# Reshaping a nanobody against holo-[acyl-carrier-protein] synthase

The target is bacterial holo-[acyl-carrier-protein] synthase, the enzyme that attaches phosphopantetheine to acyl carrier protein.

Target sequence: MVTGIGVDIIEVARIKDGWEKYQDRFLDRLFTSEEVDYCLQRSSPEVHLAARFAAKEAVVKAFGTGLRGMKWTEIEVVNDQSGRPEIKLHNQAELLAKELEIREVLISLSHTKQQAIAYATALA

Starting nanobody: QLQLVESGGGLVQAGGSMRLSCAASGTNVYYIVGWHRQAPGKQRELVAKILGKYTFYDDSVKGRFTISRDNTKNTVYLQMNSLKVEDTAVYYCAAITFRSGNKEYWGQGTQVTVSS

Predicted starting complex, target first:
Amino acid sequence: MVTGIGVDIIEVARIKDGWEKYQDRFLDRLFTSEEVDYCLQRSSPEVHLAARFAAKEAVVKAFGTGLRGMKWTEIEVVNDQSGRPEIKLHNQAELLAKELEIREVLISLSHTKQQAIAYATALA
Amino acid sequence: QLQLVESGGGLVQAGGSMRLSCAASGTNVYYIVGWHRQAPGKQRELVAKILGKYTFYDDSVKGRFTISRDNTKNTVYLQMNSLKVEDTAVYYCAAITFRSGNKEYWGQGTQVTVSS
């Protein structure tokens, strides 16, 4: 049963500006090391980072609670063996999902050079 | 704008070591810096990248090459150990800034020659 949906669109330039201004602190606050490593391997890392942050925002919107003590790194975008993106929840994000009776979060990502969009569905 | 100057190249015996330097001039310090190389008759290929504390290496150089950054000198280094004849190439430093539409900057290159 769908209990929430969320969508987010992010200008890649906002990610680039935050990255340039705050450097490692920006990346550490928003992304796991695994997420940064994955994106750095791509030809346009900034686009892939933007898509991951859009995914995190979309998940928070699908929960409907705001960030509520979760850290952005607790909502991790991982890729399965076929390269399909999935959500892995950690710590406070995992606990909140249990409290909301959310059993699964599905996502879909897309981007241009200028914008990234993510869609999230919370399932009970 | 951002200018990059490579140095440190030259002739070295196989098995030897060499350190390349890429000095940047400009106010924009935080950007992706990469070393690329181009052997005669070959396409230019990425060797290593650094972004802050995060690094990436091509499989052909893992364990032999180390990329590092000294922000006080605005300089990125490529330490090359256990050099092979196959490492002979012109080595280029490149930087990608995130202002002004993903501008890419290249140095003029430095020749590295590994003799047997």

The site is mostly helical, mixing hydrophobic target residues (Trp19, Leu27, Val36, Leu40, Pro45) with charged ones (Lys16, Glu20, Asp24, Asp28, Glu46). Numbering runs sequentially along each chain, without an antibody scheme.

All structures and outcomes here are computed rather than measured, and real binding may differ. Every mutation is in the binder, and each mutant is compared with its parent, the best design so far.

## Mutant 1

Tyr30 to Thr, Leu51 to Met and Thr55 to Ala together appear beneficial to predicted binding. The starting nanobody cannot be placed reliably on the target, whereas flexible Met51 now lies against target Trp19, Leu40 and Pro45. Ala55 grazes target Leu40, and Thr30 finds no consistent partner. Their separate effects are unknown, and all three carry forward.

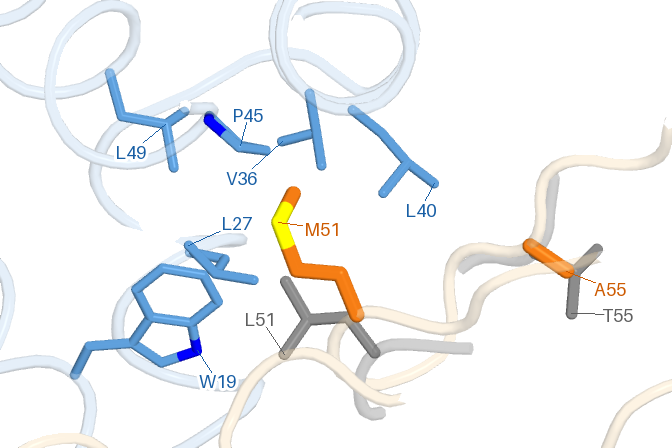
Leu51 to Met and Thr55 to Ala, with old side chains in gray, new ones in orange, and target residues including Trp19, Leu40 and Pro45 in blue. Here and below, any dashes link polar atoms that lie close in one sampled model; the text goes by what most predictions agree on, which may be fewer bonds.

## Mutant 2

The predicted outcome of Ile32 to Leu is a large gain in binding. Both isomers rest on target Pro45, so the contacts alone do not explain it. Branching farther from the backbone may fit the proline ring better. This mutant becomes the parent.

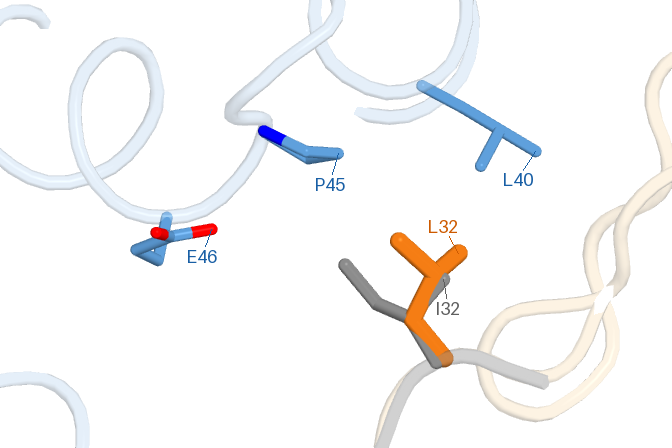
Ile32 to Leu beside target Leu40, Pro45 and Glu46.

## Mutant 3

In this binder, Tyr31 to Ser sharply reduces predicted binding. Tyrosine covers target Lys16, Trp19 and Glu46 and hydrogen-bonds to Glu46. Serine bonds to target Glu20 instead, while binder Phe98 and Asn102 take up contact with Glu46. These gains apparently cannot replace the ring, and the parent stays.

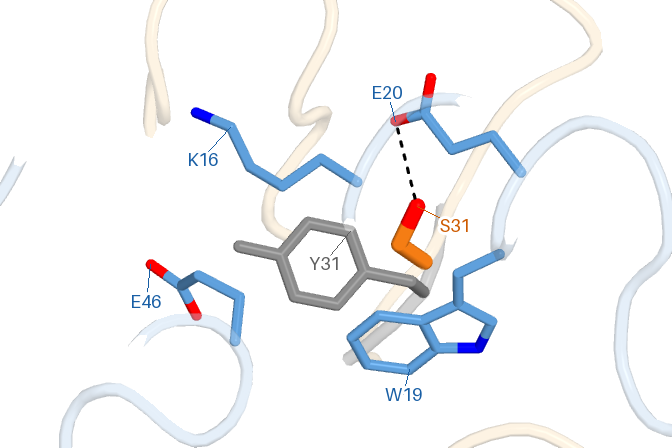
Tyr31 to Ser among target Lys16, Trp19, Glu20 and Glu46.

## Mutant 4

When Tyr54 to Leu and Gly101 to Ser are introduced, the modelled complex is much weaker. The nanobody sits differently: Tyr54 lies on target Ser33 and Val36, but Leu54 lands on target Lys16, Trp19 and Glu46. Binder position 101 also loses its backbone hydrogen bond to target Lys16. Neither mutation is kept.

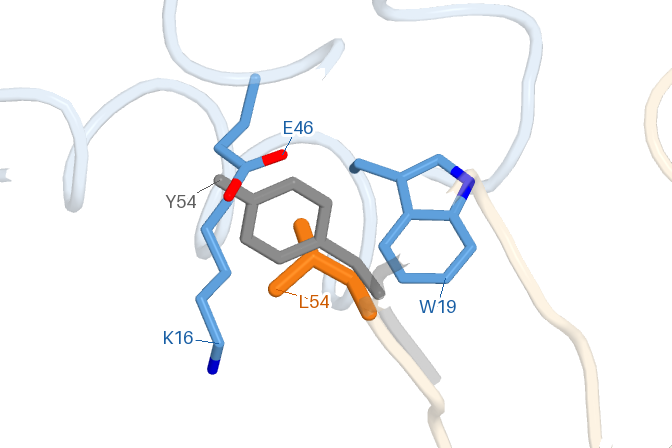
Tyr54 to Leu near target Lys16, Trp19 and Glu46, with the parent overlaid on the new pose.

## Mutant 5

Met51 to Ile, Lys53 to Leu and Asn102 to Asp appear highly detrimental to predicted binding. No dependable pose emerges, and the parent stands. Leucine cannot form Lys53's salt bridge to target Asp28, and branched isoleucine may fit the hydrophobic patch less well than methionine. Either could contribute, as could the new charge near target Glu46.

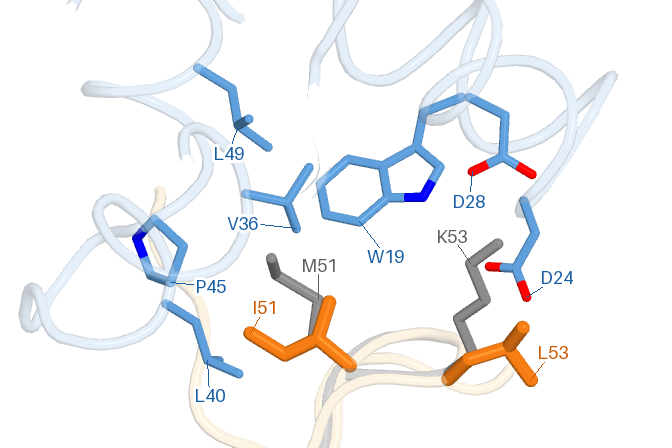
Met51 to Ile and Lys53 to Leu, laid onto the parent's pose near target Trp19, Asp28 and Leu40.

## Mutant 6

The expected outcome of Tyr31 to Ala, Met51 to Leu, Thr97 to Val and Arg99 to Ser is a large loss of binding. Ala31 merely brushes target Trp19, Leu51 trades target Pro45 for Leu27, and a backbone hydrogen bond replaces Arg99's salt bridge to target Glu20. Mutant 3 makes the missing tyrosine a plausible cause. The set is discarded.

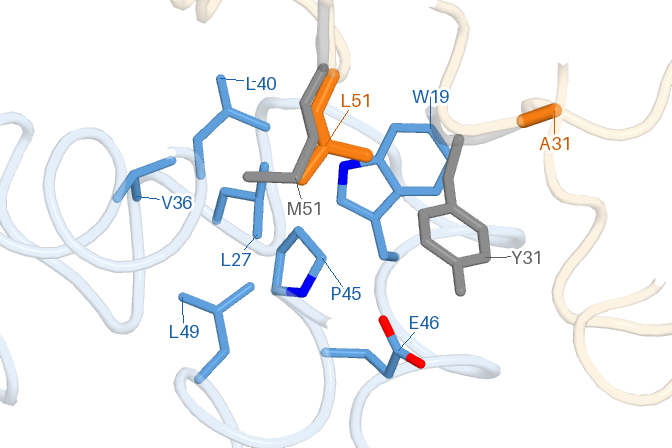
Met51 to Leu and Tyr31 to Ala near target Trp19, Leu27, Leu40 and Glu46.

## Mutant 7

In this binder, Tyr31 to Ser with Arg99 to Ser reduces predicted binding. Ser31 again exchanges the ring's packing for a hydrogen bond to target Glu20, and Arg99's salt bridge disappears. The parent stays, but the loss is milder than with Ser31 alone, suggesting that the arginine is dispensable.

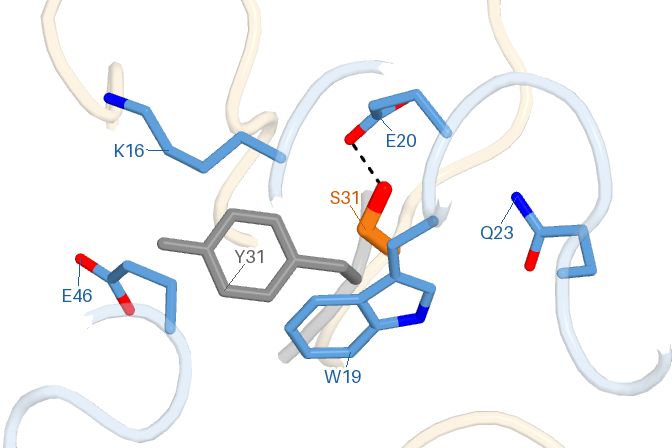
Tyr31 to Ser near target Lys16, Trp19, Glu20 and Glu46.

## Mutant 8

When Gly52 to Tyr, Tyr54 to Met, Ala55 to Leu and Phe98 to Gln are introduced, the predicted complex is far weaker. Its arrangement becomes uncertain, and the mutant is dropped. Added bulk may crowd CDR2, while the interface loses the rings that cover target Ser33 and Val36 (Tyr54) and target Lys16, Trp19 and Glu20 (Phe98).

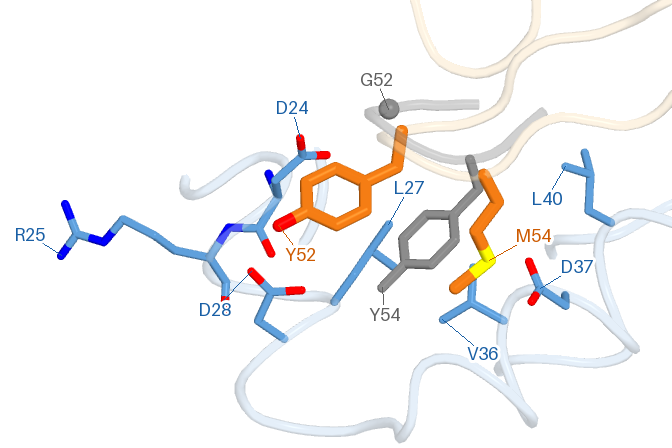
Tyr54 to Met and Gly52 to Tyr, laid onto the parent's pose near target Asp24, Asp28 and Val36.

## Mutant 9

Asn28 to Ile with Phe56 to Ala appears beneficial to modelled binding. Binder position 28 has no stable contact either way, and alanine retains phenylalanine's contact with target Leu40 and Gln41.

CDR1 redistributes its contacts. Val29 meets target Gln23, while Thr30 leans on target Glu20 and makes a backbone hydrogen bond to target Trp19. Tyr31 largely lets go, showing that a residue's role can change through mutations elsewhere. This is the new parent.

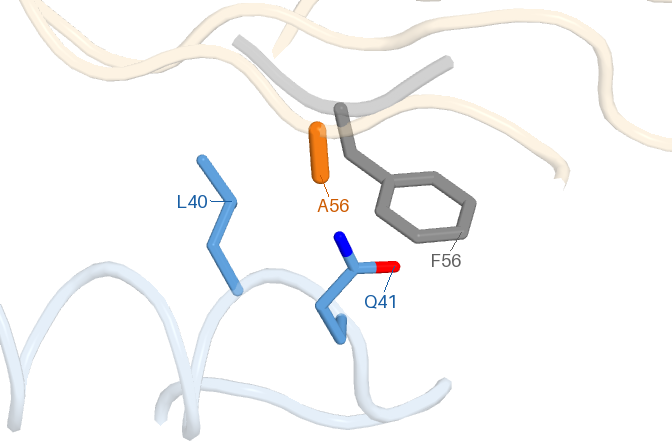
Phe56 to Ala beside target Leu40 and Gln41.

## Mutant 10

The computed outcome of Thr30 to Trp and Ala55 to His is a large loss of binding. Trp30 keeps the backbone bond to target Trp19 but leaves target Gln23, and binder Asn102 loses its bond to target Lys16. His55, like alanine, only skims the surface. Excess bulk is a possible cause, and neither mutation carries forward.

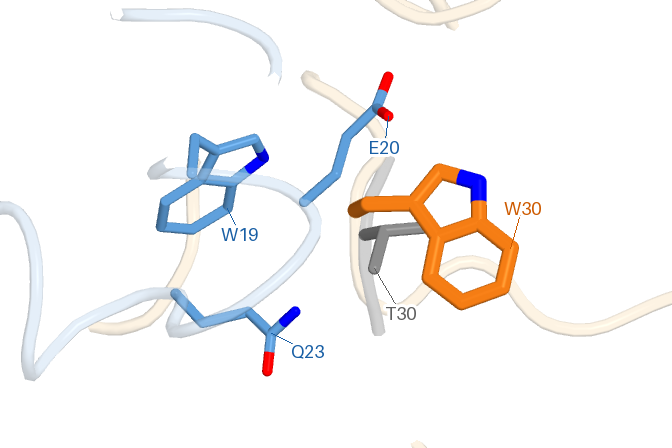
Thr30 to Trp beside target Trp19, Glu20 and Gln23.

## Mutant 11

In this binder, Tyr31 to Pro, Gly52 to Asn, Phe98 to Leu and Asn102 to Ser greatly reduce expected binding. The mutant has no reliable placement and is set aside. In the parent, Phe98 spans target Lys16, Trp19 and Glu46, and Asn102 hydrogen-bonds to that lysine and glutamate. Smaller replacements may fall short, and proline may distort CDR1.

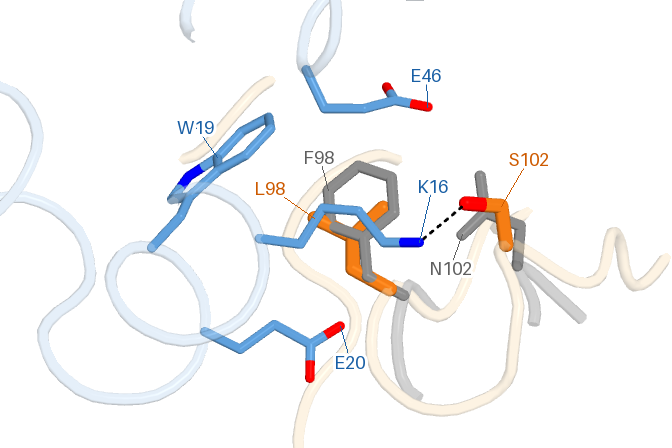
Phe98 to Leu and Asn102 to Ser near target Lys16, Trp19 and Glu46.

## Mutant 12

When Gly52 to Ile, Tyr54 to Phe, Ala56 to Ile and Thr97 to Arg are introduced, the computed complex is much weaker. Its pose is unresolved, so the parent remains. Phenylalanine lacks the hydroxyl with which Tyr54 bonds to target Asp28, and the other mutations add volume that may not fit.

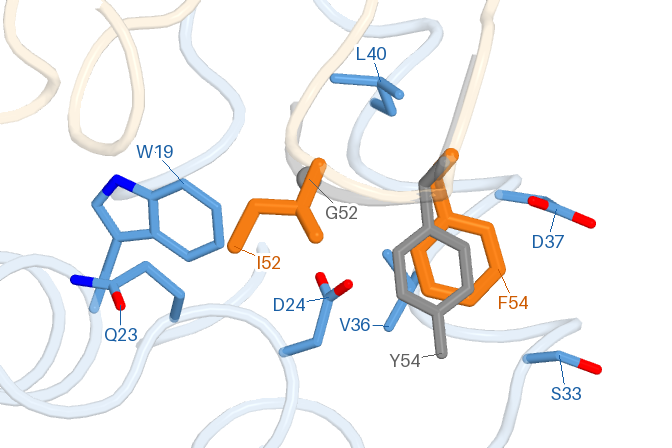
Tyr54 to Phe and Gly52 to Ile, laid onto the parent's pose near target Trp19, Asp24 and Val36.

## Mutant 13

Ile96 to Thr with Arg99 to Ser appears inconsequential for predicted binding. Position 96 has no lasting contact, and position 99 switches from target Glu20 to Lys16. Binder Asn102 loses its hydrogen bonds to target Lys16 and Glu46, perhaps at little cost because such bonds compete with water. The parent is retained.

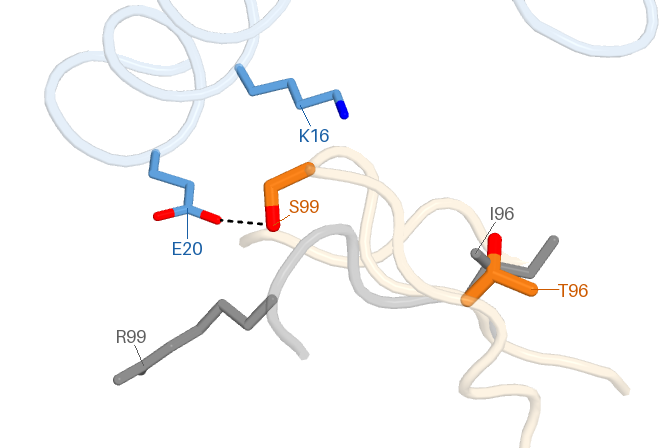
Arg99 to Ser and Ile96 to Thr near target Lys16 and Glu20, with the parent overlaid on the new pose.

## Mutant 14

The predicted outcome of Thr30 to Leu is a large loss of binding. Leucine preserves threonine's contacts, but binder Val29 leaves target Gln23 and Asn102 loses its bond to target Lys16, although Lys49 gains contact with target Gln41. A small polar residue probably suits the surface at target Glu20 and Gln23 better, consistent with mutant 10. Thr30 stays.

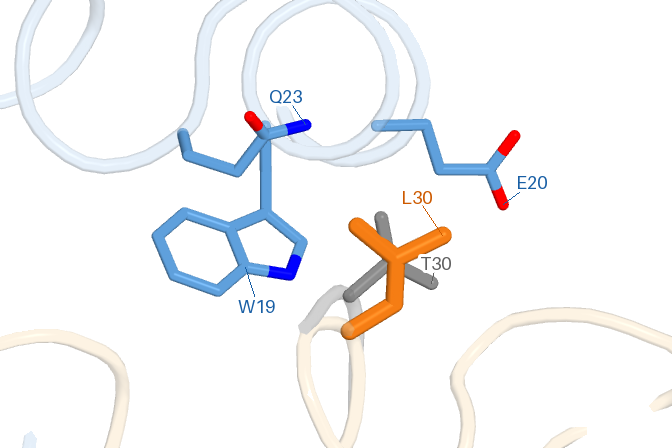
Thr30 to Leu beside target Trp19, Glu20 and Gln23.

## Mutant 15

In this binder, Val29 to Ala, Thr97 to Val, Arg99 to Ser and Ser100 to Glu boost predicted binding. The new residues make little or no contact, yet binder Thr30 gains a hydrogen bond to target Glu20. Removing Arg99, which lies against that glutamate in the parent, may help free it, although mutant 13 shows no such gain. All four mutations enter the parent.

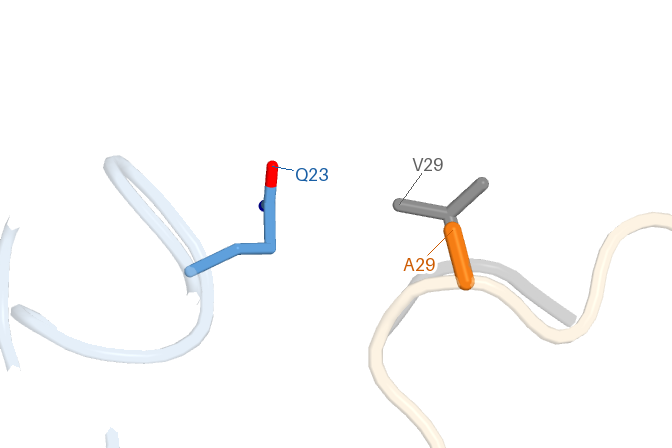
Val29 to Ala beside target Gln23.

## Mutant 16

When Thr30 to Lys, Met51 to Leu, Lys53 to His and Phe98 to Leu are introduced, the modelled complex is far weaker. Lys30 gains a salt bridge to target Glu20, but position 53's bridge to target Asp28 becomes a hydrogen bond. Phe98's packing is lost, and binder Leu32 leaves target Pro45. The new charge pair apparently cannot compensate, and the parent stands.

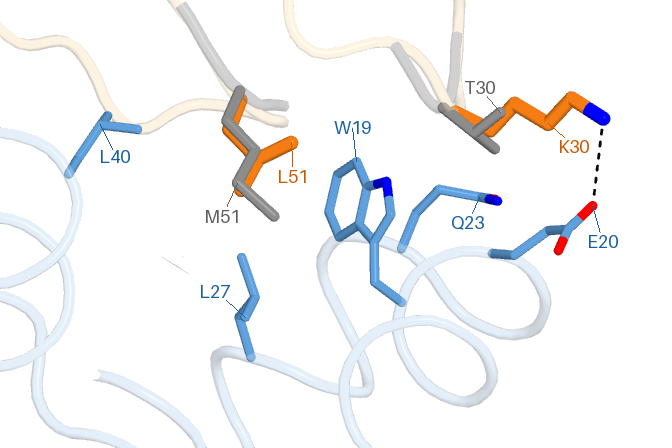
Thr30 to Lys and Met51 to Leu near target Trp19, Glu20 and Leu40.

## Mutant 17

Leu32 to Tyr appears strongly detrimental to predicted binding. Tyrosine still reaches target Pro45, but binder Thr30 loses its bond to target Glu20, while Lys49 picks up target Gln41. The larger ring may subtly reseat the nanobody. Together with mutant 2, this suggests a strict shape preference, and leucine stays.

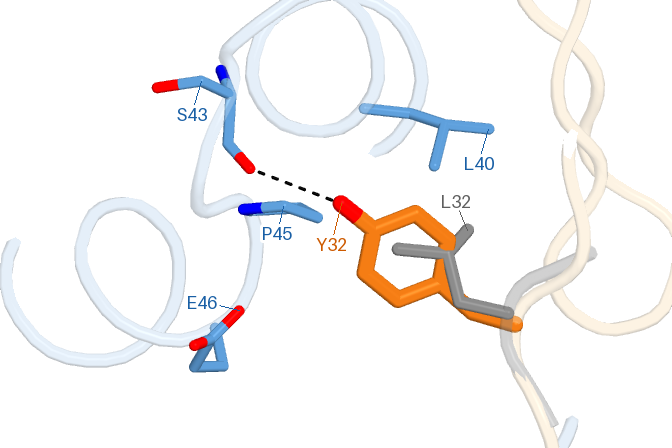
Leu32 to Tyr near target Leu40, Ser43, Pro45 and Glu46.

## Mutant 18

The expected outcome of Met51 to Trp, Gly52 to Met, Ala56 to Phe and Phe98 to Ile is a large loss of binding. Trp51 extends to target Leu27, Val36 and Leu49, and Met52 adds packing, but the pose shifts. Binder Thr30 loses its backbone bond to target Trp19, Leu32 leaves target Pro45, and Lys49 releases the backbone of target Arg42. Extra local packing seems to disrupt the wider fit, and the mutant is discarded.

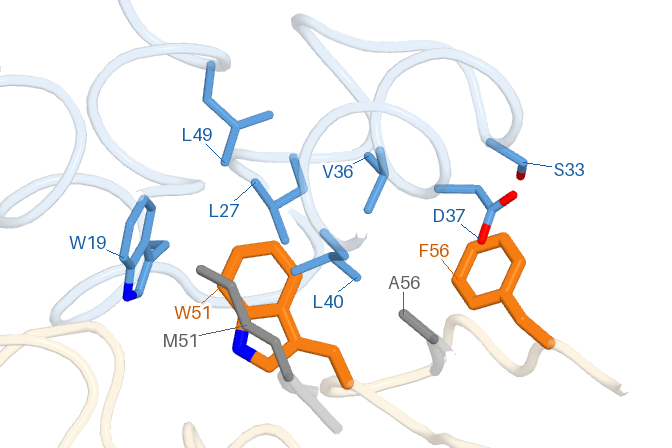
Met51 to Trp and Ala56 to Phe near target Trp19, Leu27, Val36 and Leu40.

## Mutant 19

In this binder, Lys53 to His reduces predicted binding. Histidine keeps the contacts with target Asp24 and adds a hydrogen bond there, but the salt bridge to target Asp28 disappears. Being shorter and mostly neutral, it probably suits this acidic patch less well. Lysine is retained.

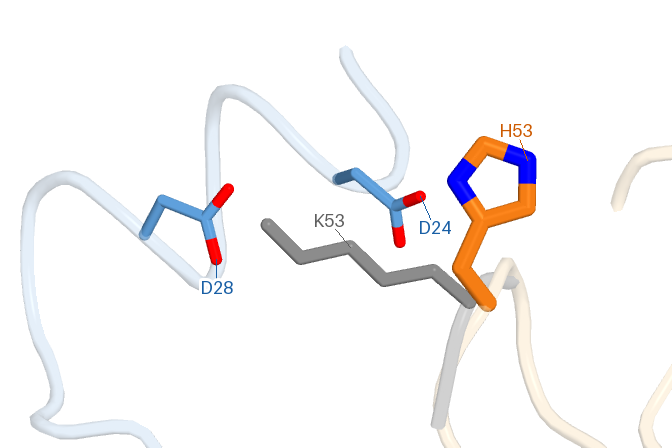
Lys53 to His beside target Asp24 and Asp28.

## The resulting design

Mutant 15 is the best overall, combining the mutations of mutants 1, 2, 9 and 15. It has a confidently modelled interface and is predicted to bind far better than the starting nanobody.

Final sequence: QLQLVESGGGLVQAGGSMRLSCAASGTIATYLVGWHRQAPGKQRELVAKIMGKYAAYDDSVKGRFTISRDNTKNTVYLQMNSLKVEDTAVYYCAAIVFSEGNKEYWGQGTQVTVSS

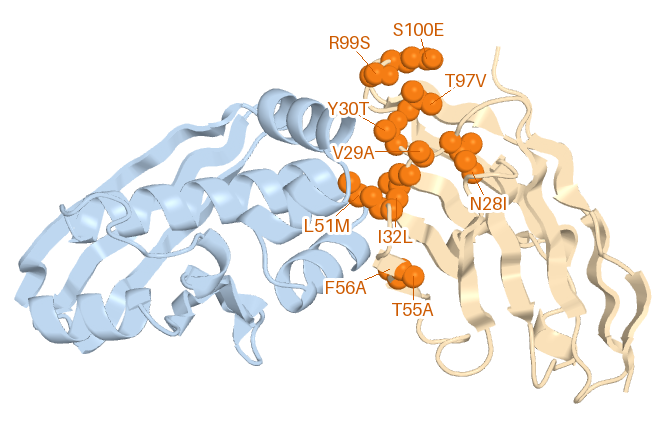
The final complex, with the target in pale blue, the binder in pale orange and side chains that differ from the start as orange spheres.

## What this target wants from a binder

The predictions most clearly favor three binder residues, each tested by a single mutation: small, polar Thr30 against target Trp19, Glu20 and Gln23; aliphatic Leu32 on target Pro45; and long, positive Lys53 across target Asp24 and Asp28.

Combined mutations give less direct support for flexible, hydrophobic Met51 on target Trp19 and Leu40, small Ala56 on target Leu40 and Gln41, and aromatic Phe98 over target Lys16, Trp19 and Glu46. The same holds for Tyr54, which covers target Leu27, Ser33 and Val36 and bonds to Asp28. Binder Lys49, never varied, bonds to the target backbone at Leu40 and Arg42, while Asn102's hydrogen bonds seem more expendable.

The predictions disfavor larger side chains at binder position 30, isoleucine or tyrosine at 32, and loss of the charge at 53. Gly52 and Tyr31 are safest left alone, although glycine is replaced only alongside other mutations and tyrosine ends with little direct contact. Added contacts are not favored when they come at the expense of the existing fit.